# Designing a minibinder against the phospholipase A2 inhibitor CNF

The target is CNF, a phospholipase A2 inhibitor from the rattlesnake Crotalus durissus terrificus. The site consists mostly of strands, along with loops and short helical stretches, and mixes hydrophobic and polar side chains.

Target sequence: RSCDFCHNIGKDCDGYEEECSSPEDVCGKVLLEISSASLSVRTVHKNCFSSSICKLGQFDVNIGHHSYIRGRINCCEKELCEDQPFPGLPLSKPNGYYCPGAIGLFTKDSTEYEAICKGTETKCINIVGHRYEQFPGDISYNLKGCVSSCPLLSLSNATFEQNRNYLEKVECKDAIRLASL

The starting binder has 92 residues and meets the site with two helices: MTEEEKKKERKKKYQELEAKEMMTFTILYLVMLILADLKYFKRKRAIEAAGNDKELLKEAYEEFQKFLKELAEEYNEDLKELMKKGRKWRKE

Predicted complex (target, then binder):
Amino acid sequence: RSCDFCHNIGKDCDGYEEECSSPEDVCGKVLLEISSASLSVRTVHKNCFSSSICKLGQFDVNIGHHSYIRGRINCCEKELCEDQPFPGLPLSKPNGYYCPGAIGLFTKDSTEYEAICKGTETKCINIVGHRYEQFPGDISYNLKGCVSSCPLLSLSNATFEQNRNYLEKVECKDAIRLASL
Amino acid sequence: MTEEEKKKERKKKYQELEAKEMMTFTILYLVMLILADLKYFKRKRAIEAAGNDKELLKEAYEEFQKFLKELAEEYNEDLKELMKKGRKWRKE
């Protein structure tokens, strides 16, 4: 099977077509978006994906401070690969759970705050990542918040031997129940 | 297991690693965007509270936009390099 390979900042991308390395692989499209106080940015990626990658599905991360990261992996397991609408945020009220919230650059650990989980967000994520640059060296970052599912666990520690990027920690665990429920 | 089967297995492994590395680069980019946005918003609020100087607001916005452009350019270069490595590994 031949699939498109491309990446772009925006709604769609163009690149090149190449045969998948496995006959069991399918074509897929990954949409990632941030939404924050003054930004809404989407990235789009097309590649060949295994069924294990396709099963990651979607993930929505509520970081607090009206900031969200949304991801969707749409694999074309059927003959027609149609764009699906990017899922809207569920109408979301506090759901009785909370998680530590945090986001920081140049640190593995940022001041935590309480991220109020909403809707189906019943898990907490904790991500610590690294990117090595010649200057200023190791750029560490961290992110914590509420999430509806744990698709990011399959991304942990997957690096090329000489790659300057890696995820040190990807944790996902049950959210904390608020005492008054 | 034949040499062709071993080569196909290596190609599959590298293709999966390429997809995972693509996600890692993208998460870093998105985290940096959120941090830049929060920093800009805080600075804008401070200028507004201190007298709403139009020239300072313009400078803050322009610096923010320049930083966003630099982040996007760096991210695009990283992805191009990743794809180049992935193609090379799949063909070798």
């Amino acid at each position: 099977r031949s699939c498109d390979f491309c990446h772009n900042i925006g709604k769609d991308c163009d690149g090149y077509e190449e045969e998948c390395s496995s006959p069991e692989d399918v074509c897929g499209k990954v949409l990632l978006e941030i939404s924050s106080a003054s930004l809404s940015v989407r990235t789009v990626h097309k590649n060949c994906f295994s069924s294990s990658i396709c099963k990651l599905g979607q993930f929505d991360v509520n970081i607090g401070h009206h900031s969200y990261i949304r991801g969707r992996i749409n694999c074309c397991e059927k003959e027609l690969c149609e764009d699906q609408p990017f899922p809207g945020l569920p109408l979301s009220k506090p759901n009785g759970y909370y998680c530590p919230g945090a986001i920081g650059l140049f640190t593995k650990d940022s001041t935590e705050y309480e991220a109020i989980c909403k809707g189906t967000e019943t898990k907490c994520i904790n991500i610590v990542g690294h990117r090595y640059e010649q200057f200023p060296g190791d750029i560490s970052y961290n992110l914590k918040g509420c999430v509806s599912s744990c698709p990011l666990l399959s991304l942990s520690n997957a690096t090329f031997e000489q790659n300057r990027n890696y995820l040190e920690k990807v944790e996902c665990k049950d959210a904390i129940r608020l005492a008054s429920l | 297991m034949t040499e062709e089967e071993k080569k196909k297995e290596r190609k599959k492994k590298y293709q999966e690693l390429e997809a995972k590395e693509m996600m890692t680069f993208t998460i870093l980019y998105l985290v940096m965007l959120i941090l830049a946005d929060l920093k800009y918003f805080k600075r804008k609020r401070a200028i507004e509270a201190a007298g709403n100087d139009k020239e300072l607001l313009k400078e803050a916005y322009e610096e923010f936009q320049k930083f966003l452009k630099e982040l996007a350019e760096e991210y695009n270069e990283d992805l191009k390099e990743l794809m180049k490595k992935g193609r090379k590994w799949r063909k070798e």

All structures and binding outcomes here are computed rather than measured. Each candidate adds mutations to the parent sequence, meaning the best binder so far.

## The central strands and neighbouring loops

With Thr26Lys and Asp78Tyr, would the binder hold the target more firmly? No, it is predicted to hold about as firmly, and the parent sequence stays. Binder residue 26 leaves target Leu32, Thr43 and His45 to hydrogen-bond with the backbone of target Ile103, while residue 78 loses its salt bridge to target Arg164. The binder sits differently, so this says little about lysine's fit in the original spot.

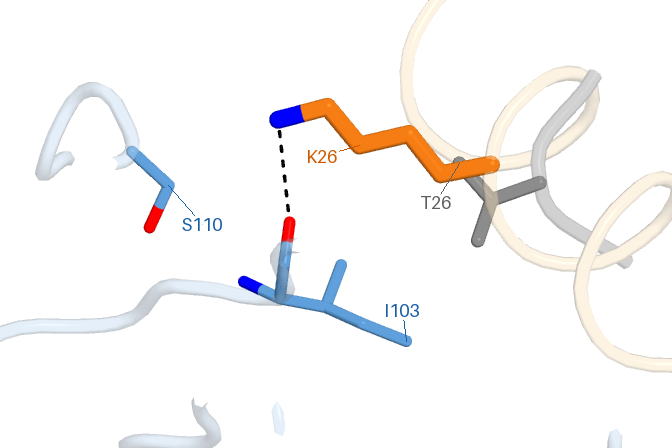
Thr26Lys near target Ile103 and Ser110, with the old binder laid onto the new pose, the old side chain gray, the new orange and target residues blue. Here and below, any dashes link polar atoms that lie close in one sampled model; the text counts only contacts that most of the models share.

Would ordering Asp78Trp with Leu79Tyr give a better binder? No, a worse one is predicted. The original residues form a salt bridge with target Arg164 and rest against target His7, respectively. The candidate cannot be placed reliably, so no new contacts explain the loss.

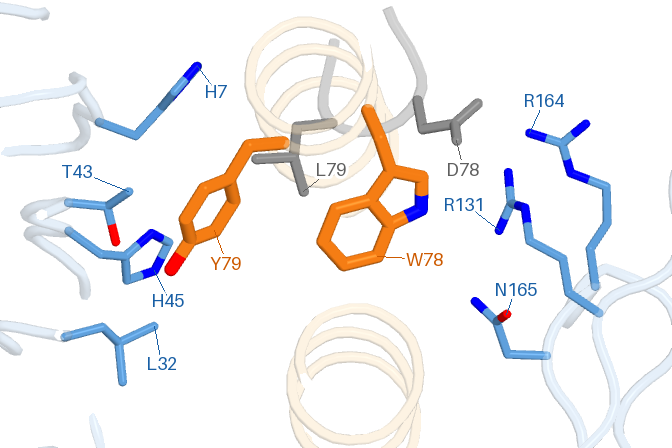
Asp78Trp and Leu79Tyr, with target His7, His45 and Arg164.

Is Glu21Leu with Tyr29Phe a favorable change? No, it is computed to be unfavorable. Binder residue 21 keeps target Phe160 and trades Thr159 for Asn163, while residue 29 keeps target Ile9 but loses Thr43. Both mutations remove polar groups, which these partly polar surroundings may prefer.

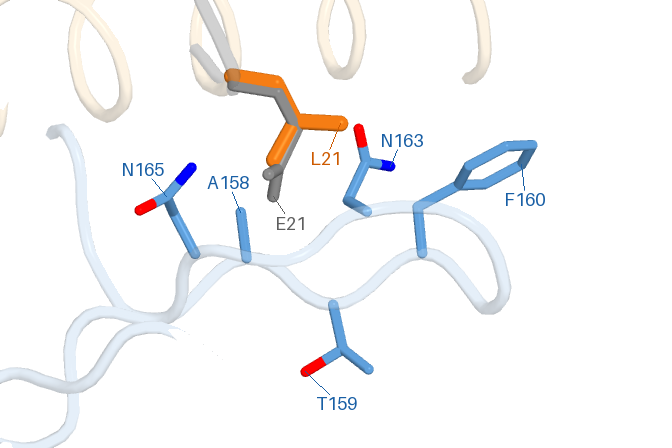
Glu21Leu, with target Thr159, Phe160 and Asn163.

Is binding lower or higher after Leu28Asn, Ile34Leu and Leu38Arg? Predicted binding is far higher, and all three enter the parent sequence. Binder Asn28 keeps leucine's contact with target Tyr141 and adds a hydrogen bond to it. Where binder Leu38 only grazes target Ile103, the longer arginine hydrogen-bonds to that residue's backbone and lies against target Leu105. Binder residue 34 keeps target Ile103 but loses Ile34 and Ile69. The new hydrogen bonds plausibly help, though the pose shifts and no mutation is tested alone.

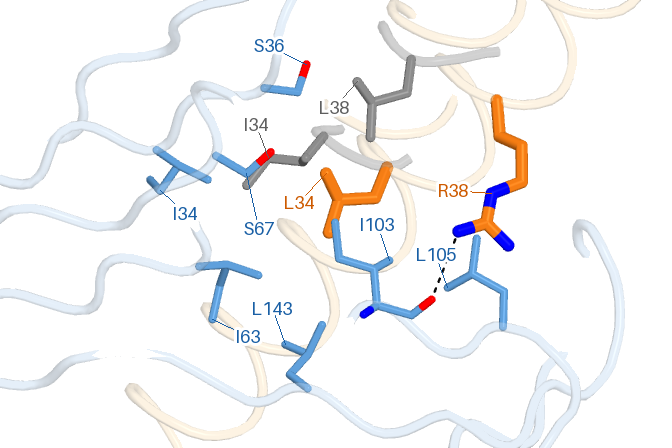
Ile34Leu and Leu38Arg, with target Ile34, Ile103 and Leu105.

If Lys20Ile, Glu21His and Asp78Glu were made, would binding suffer? Yes, modelled binding suffers greatly. Binder Ile20 adds target Leu152 and Phe160 to its Leu155 contact, and binder His21 exchanges a hydrogen bond to target Asn163 for contacts with Phe160 and Gln162. Binder residue 78 leaves the like-charged target Glu133 to pair with Arg164. These reasonable-looking contacts do not explain so large a loss.

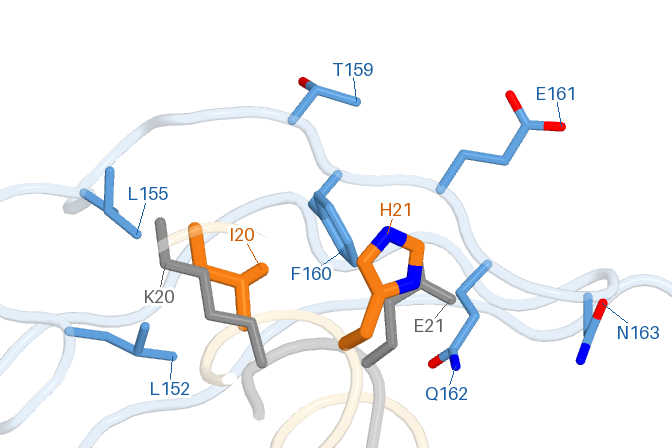
Lys20Ile and Glu21His, with target Leu152, Leu155, Phe160 and Asn163.

## Around target His7 and the middle of the first helix

Would Met22Phe, Met32Ala and Leu79Tyr tighten the binder's hold? No, the predicted hold is probably looser. Binder residue 22 moves from target His45 to Ile53, Leu56 and Phe59, and the small binder Ala32 keeps target Arg131 but loses Pro136. Binder residue 79 leaves target His7 for His45 and Asn47. The pose shifts, perhaps to accommodate the added rings.

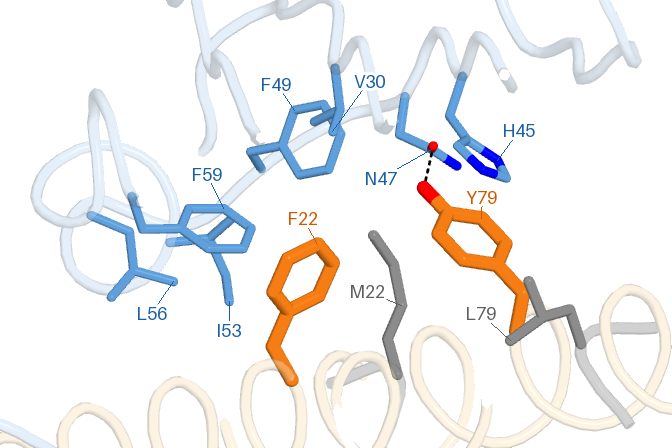
Met22Phe and Leu79Tyr, with target His45, Asn47, Ile53 and Phe59.

Would Lys12Arg with Phe25Ile make a better binder? No, an equivalent one is expected, and neither mutation is kept. Binder residue 12 has no stable partner in either form, and residue 25 gives up only a glancing contact with target Asn165. Neither seems to contribute much here.

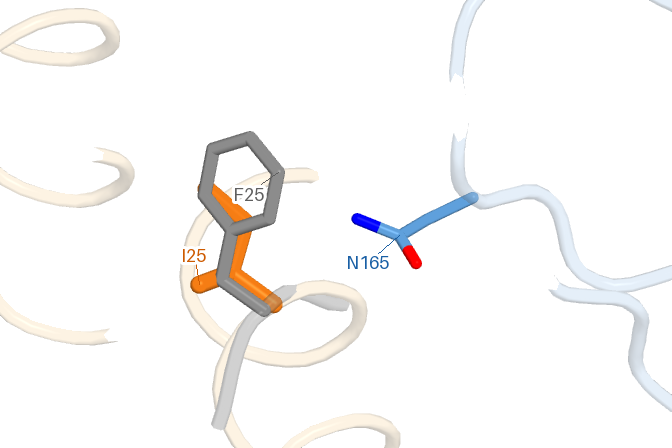
Phe25Ile, with target Asn165.

Does Leu79His with Met83Phe favor binding? No, the prediction is strongly unfavorable. Binder His79 keeps target His7 and adds a hydrogen bond to His45, while binder Phe83 touches target Cys6 and His7 as methionine does. Rigid rings may fit poorly here, but the local contacts show no clear cause. Elsewhere, binder Gln15 loses its hydrogen bond to target Asp25.

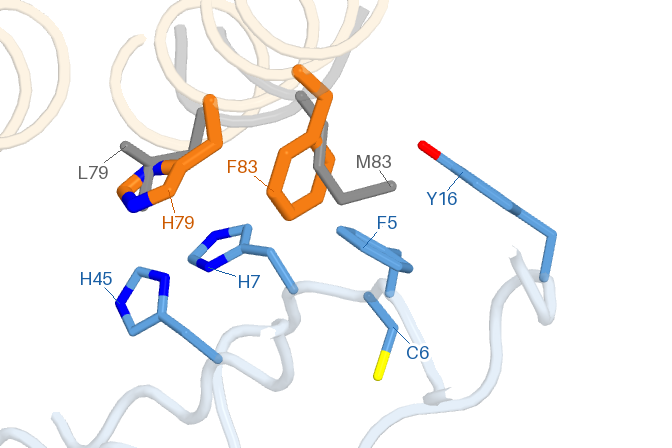
Leu79His and Met83Phe, with target Cys6, His7 and His45.

Do Thr26Pro and Leu79His lower or raise binding? They lower predicted binding. The pose shifts, binder residue 26 trades target Ile34 and Ile69 for Leu32, and binder His79 adds a hydrogen bond to its existing partner, target His7. Proline lacks the backbone hydrogen that helices rely on and may distort this one, though histidine could share the blame.

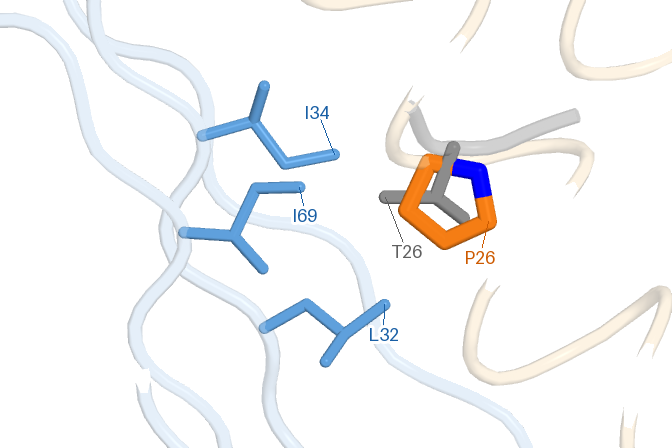
Thr26Pro, with target Leu32, Ile34 and Ile69.

## Hydrophobic patches and their polar borders

Would binding suffer with Thr24Leu and Lys85Thr? No, it is predicted to hold steady, and the parent sequence stays. Binder residue 24 keeps target Leu167 but trades Asn165 and Tyr166 for Pro151, Leu152 and Leu153, natural company for leucine. Binder residue 85 swaps a salt bridge with target Glu161 for contact with Leu155. The binder docks differently, with no evident advantage.

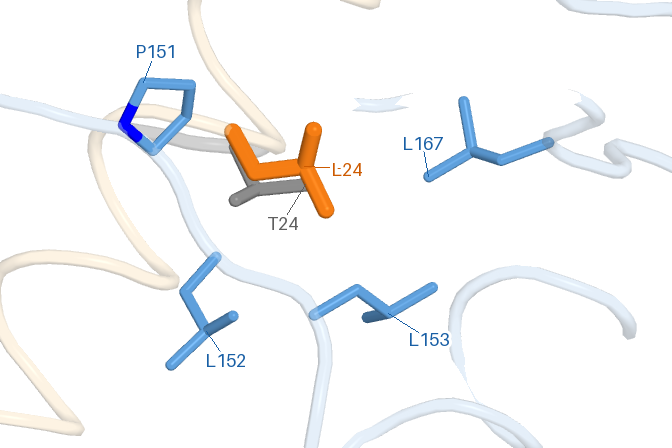
Thr24Leu near target Pro151, Leu152, Leu153 and Leu167, with the old binder laid onto the new pose.

With Leu35Ser, Asn76Asp and Arg90Tyr, would the binder grip more firmly? No, the modelled grip is far weaker. Binder Ser35 keeps target Leu105 but loses Phe106, and binder residue 76 moves its hydrogen bond from target His7 to Asn47. Binder residue 90 gives up target Phe5 and a hydrogen bond to Tyr16, merely brushing Glu24. Lost contacts on both helices may explain the drop and the shifted pose.

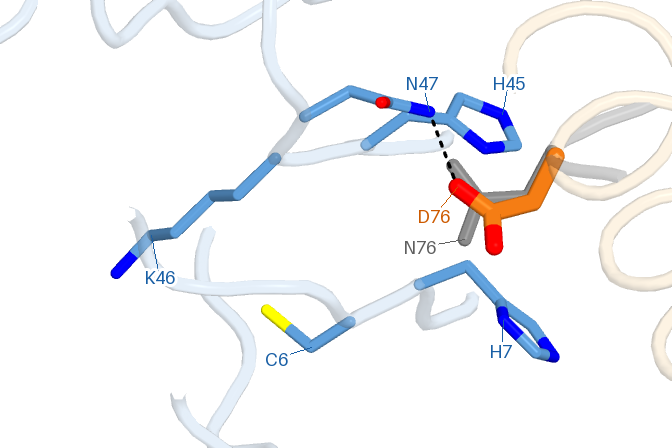
Asn76Asp near target His7 and Asn47, with the old binder laid onto the new pose.

Would ordering Val31Leu with Met32Leu improve on the parent sequence? No, the prediction is probably worse. Binder Leu31 adds target Ile69 and Ile103 to Tyr141 and Leu143, while binder residue 32 keeps target Arg131 and exchanges Pro136 for Ile139. The pose shifts, so the extra hydrophobic contact may come at the cost of fit elsewhere.

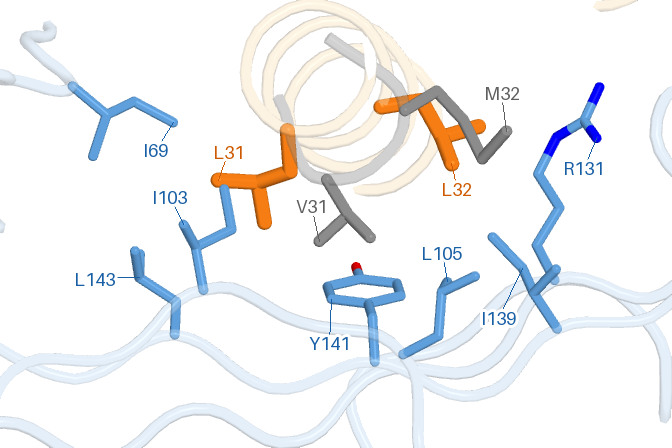
Val31Leu and Met32Leu, with target Ile69, Ile103, Arg131 and Tyr141.

Are Glu16Leu and Glu74Tyr favorable together? They are computed to be neutral and are not kept. Binder residue 16 goes from grazing target Leu155 to resting on Leu152. Binder Glu74 is attracted to target Arg131 but close to the like-charged Glu133; tyrosine touches both, plus Phe135, and hydrogen-bonds to Glu133. Losing attraction and repulsion together may balance out.

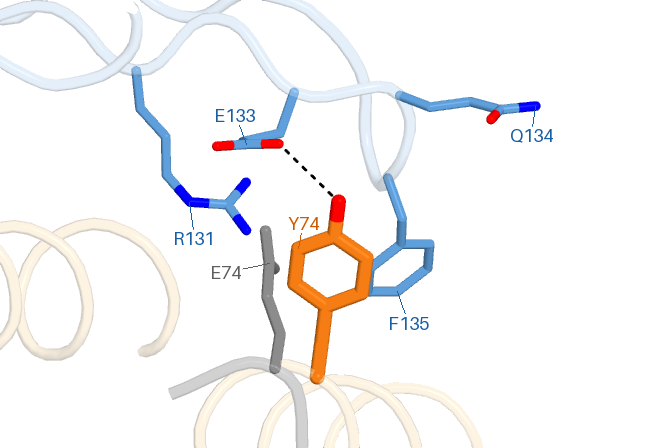
Glu74Tyr, with target Arg131, Glu133 and Phe135.

Is binding lower or higher after Phe25Ile, Asp37Glu and Phe67Arg? Neither: predicted binding is essentially the same, and the parent sequence stays. Binder residue 25 still only skims target Asn165, and binder Glu37 preserves hydrogen bonds to target Ser36 and Ser38, suggesting that either acid serves. Binder residue 67 leaves target Phe135 and Pro136 and puts a positive charge near Arg131, with no apparent net cost.

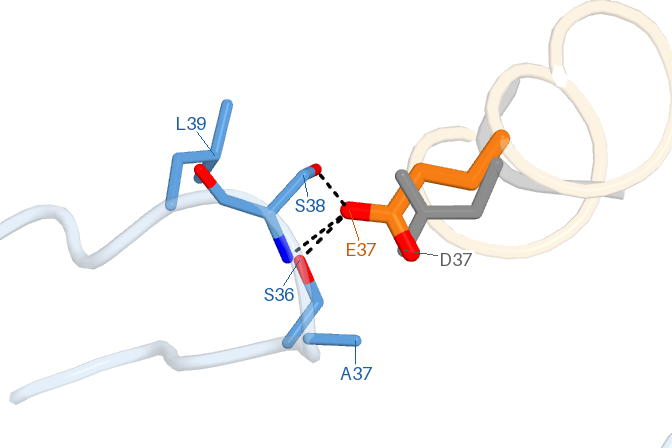
Asp37Glu, with target Ser36, Ala37 and Ser38.

## The target's Phe59 patch and polar rim

If Thr26Ile and Arg87Asn were made, would binding suffer? Yes, a large loss is predicted. As the pose shifts, binder residue 26 keeps target Ile69 but exchanges Ile34 for Leu32 and Phe59. Binder residue 87 loses target Tyr16 and a salt bridge to Glu18, hydrogen-bonding to Ser21 instead. A short, neutral amide may be a poor substitute for that charge pair, though either mutation could be responsible.

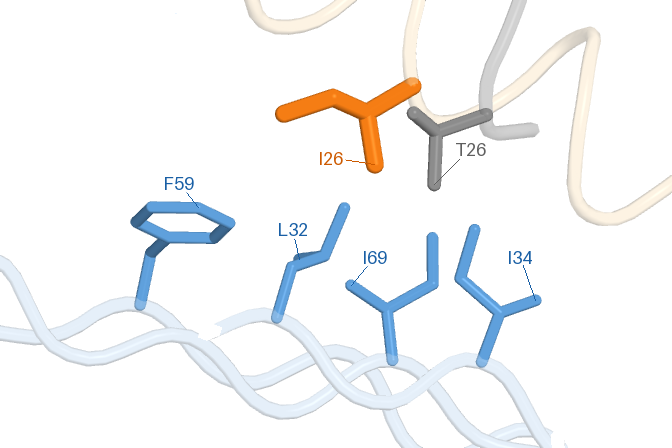
Thr26Ile, with target Leu32, Ile34, Phe59 and Ile69.

Would Ala19Phe and Glu21Gln give a firmer hold? Yes, a firmer hold is predicted, and both join the parent sequence. Binder Ala19 scarcely reaches target Leu152, whereas phenylalanine nestles among target Phe49, Ile53, Leu56, Phe59, Ile73 and Leu152. Binder residue 21 still touches target Asn163 but moves its hydrogen bond from there to the backbone of Asn165. Filling the hydrophobic pocket is a likely explanation, although glutamine may contribute.

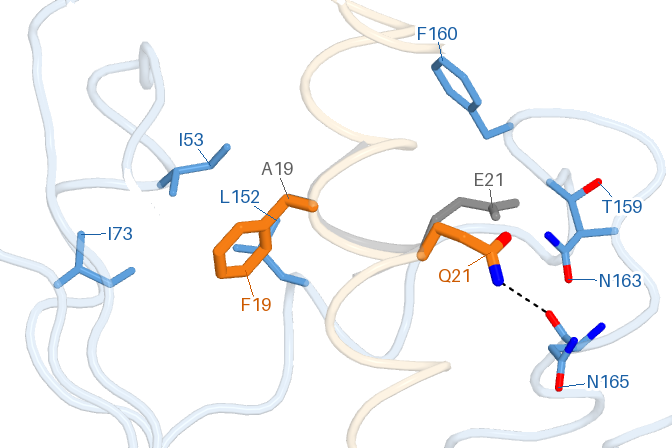
Ala19Phe and Glu21Gln, with target Ile53, Leu152, Asn163 and Asn165.

Is the combination of Gln15Phe, Leu17Phe and Arg90Glu favorable? No, it is predicted to be unfavorable. Binder Phe15 cannot make glutamine's hydrogen bonds to target Asp25 and the backbones of Cys48 and Ser50. Binder residue 17 keeps target Phe160 but loses Ala158, and binder residue 90 leaves target Phe5 and Tyr16 for Ser21. Both the missing bonds and the charge reversal near an acidic rim may hurt.

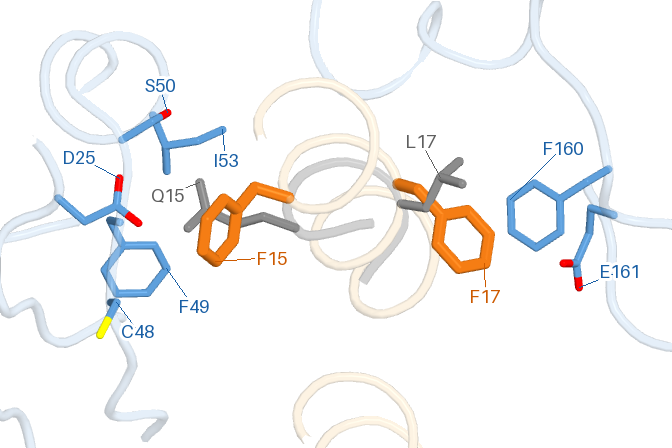
Gln15Phe and Leu17Phe, with target Asp25, Cys48, Ser50 and Phe160.

Does binding fall or rise with Lys12Arg and Leu79Arg? Computed binding rises slightly, and both are kept. Binder residue 12 still has no lasting partner, while binder Arg79 retains contact with target His7, adds a hydrogen bond to it and loses His45. Histidine at binder position 79 makes such a bond in a losing candidate, so arginine's flexibility may matter too.

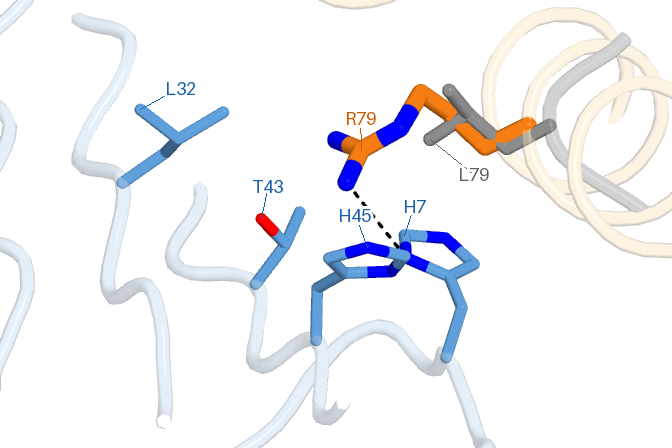
Leu79Arg, with target His7, Leu32, Thr43 and His45.

## The whole interface

The best design carries Lys12Arg, Ala19Phe, Glu21Gln, Leu28Asn, Ile34Leu, Leu38Arg and Leu79Arg. It is predicted to bind far better than the start, with a confidently modelled interface.

Final sequence: MTEEEKKKERKRKYQELEFKQMMTFTINYLVMLLLADRKYFKRKRAIEAAGNDKELLKEAYEEFQKFLKELAEEYNEDRKELMKKGRKWRKE

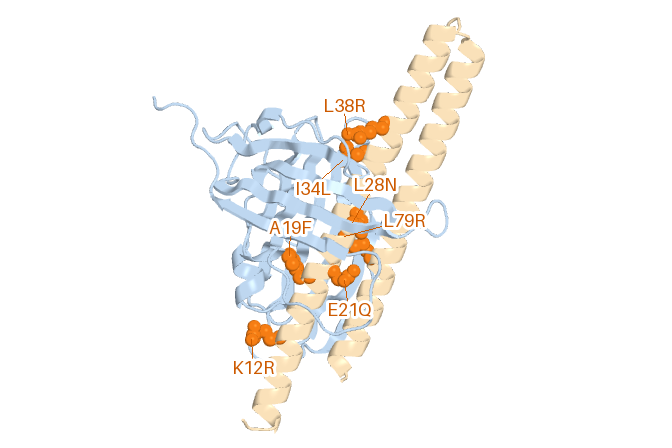
The final complex, with the target pale blue, the binder pale orange and side chains that differ from the start as orange spheres.

On the binder's first helix, the predictions favor hydrophobic packing interspersed with hydrogen bonds. An aromatic ring at position 19 fills the pocket around target Phe59, while binder Leu30, Val31, Leu34 and Leu35 cover the strands. Binder Gln15, Asn28, an acid at 37 and Arg38 bond to target Asp25, Tyr141, Ser38 and the Ile103 backbone, respectively.

On the second helix, they favor Asn76 and a flexible arginine at 79 beside target His7, with arginines at 87 and 90 facing target Tyr16 and Glu18. Although the mutations come in groups and individual effects remain inferences, the predictions argue against rings at binder position 79, proline or isoleucine at 26, removing the amide at 15, and giving up the positive charges at 87 and 90.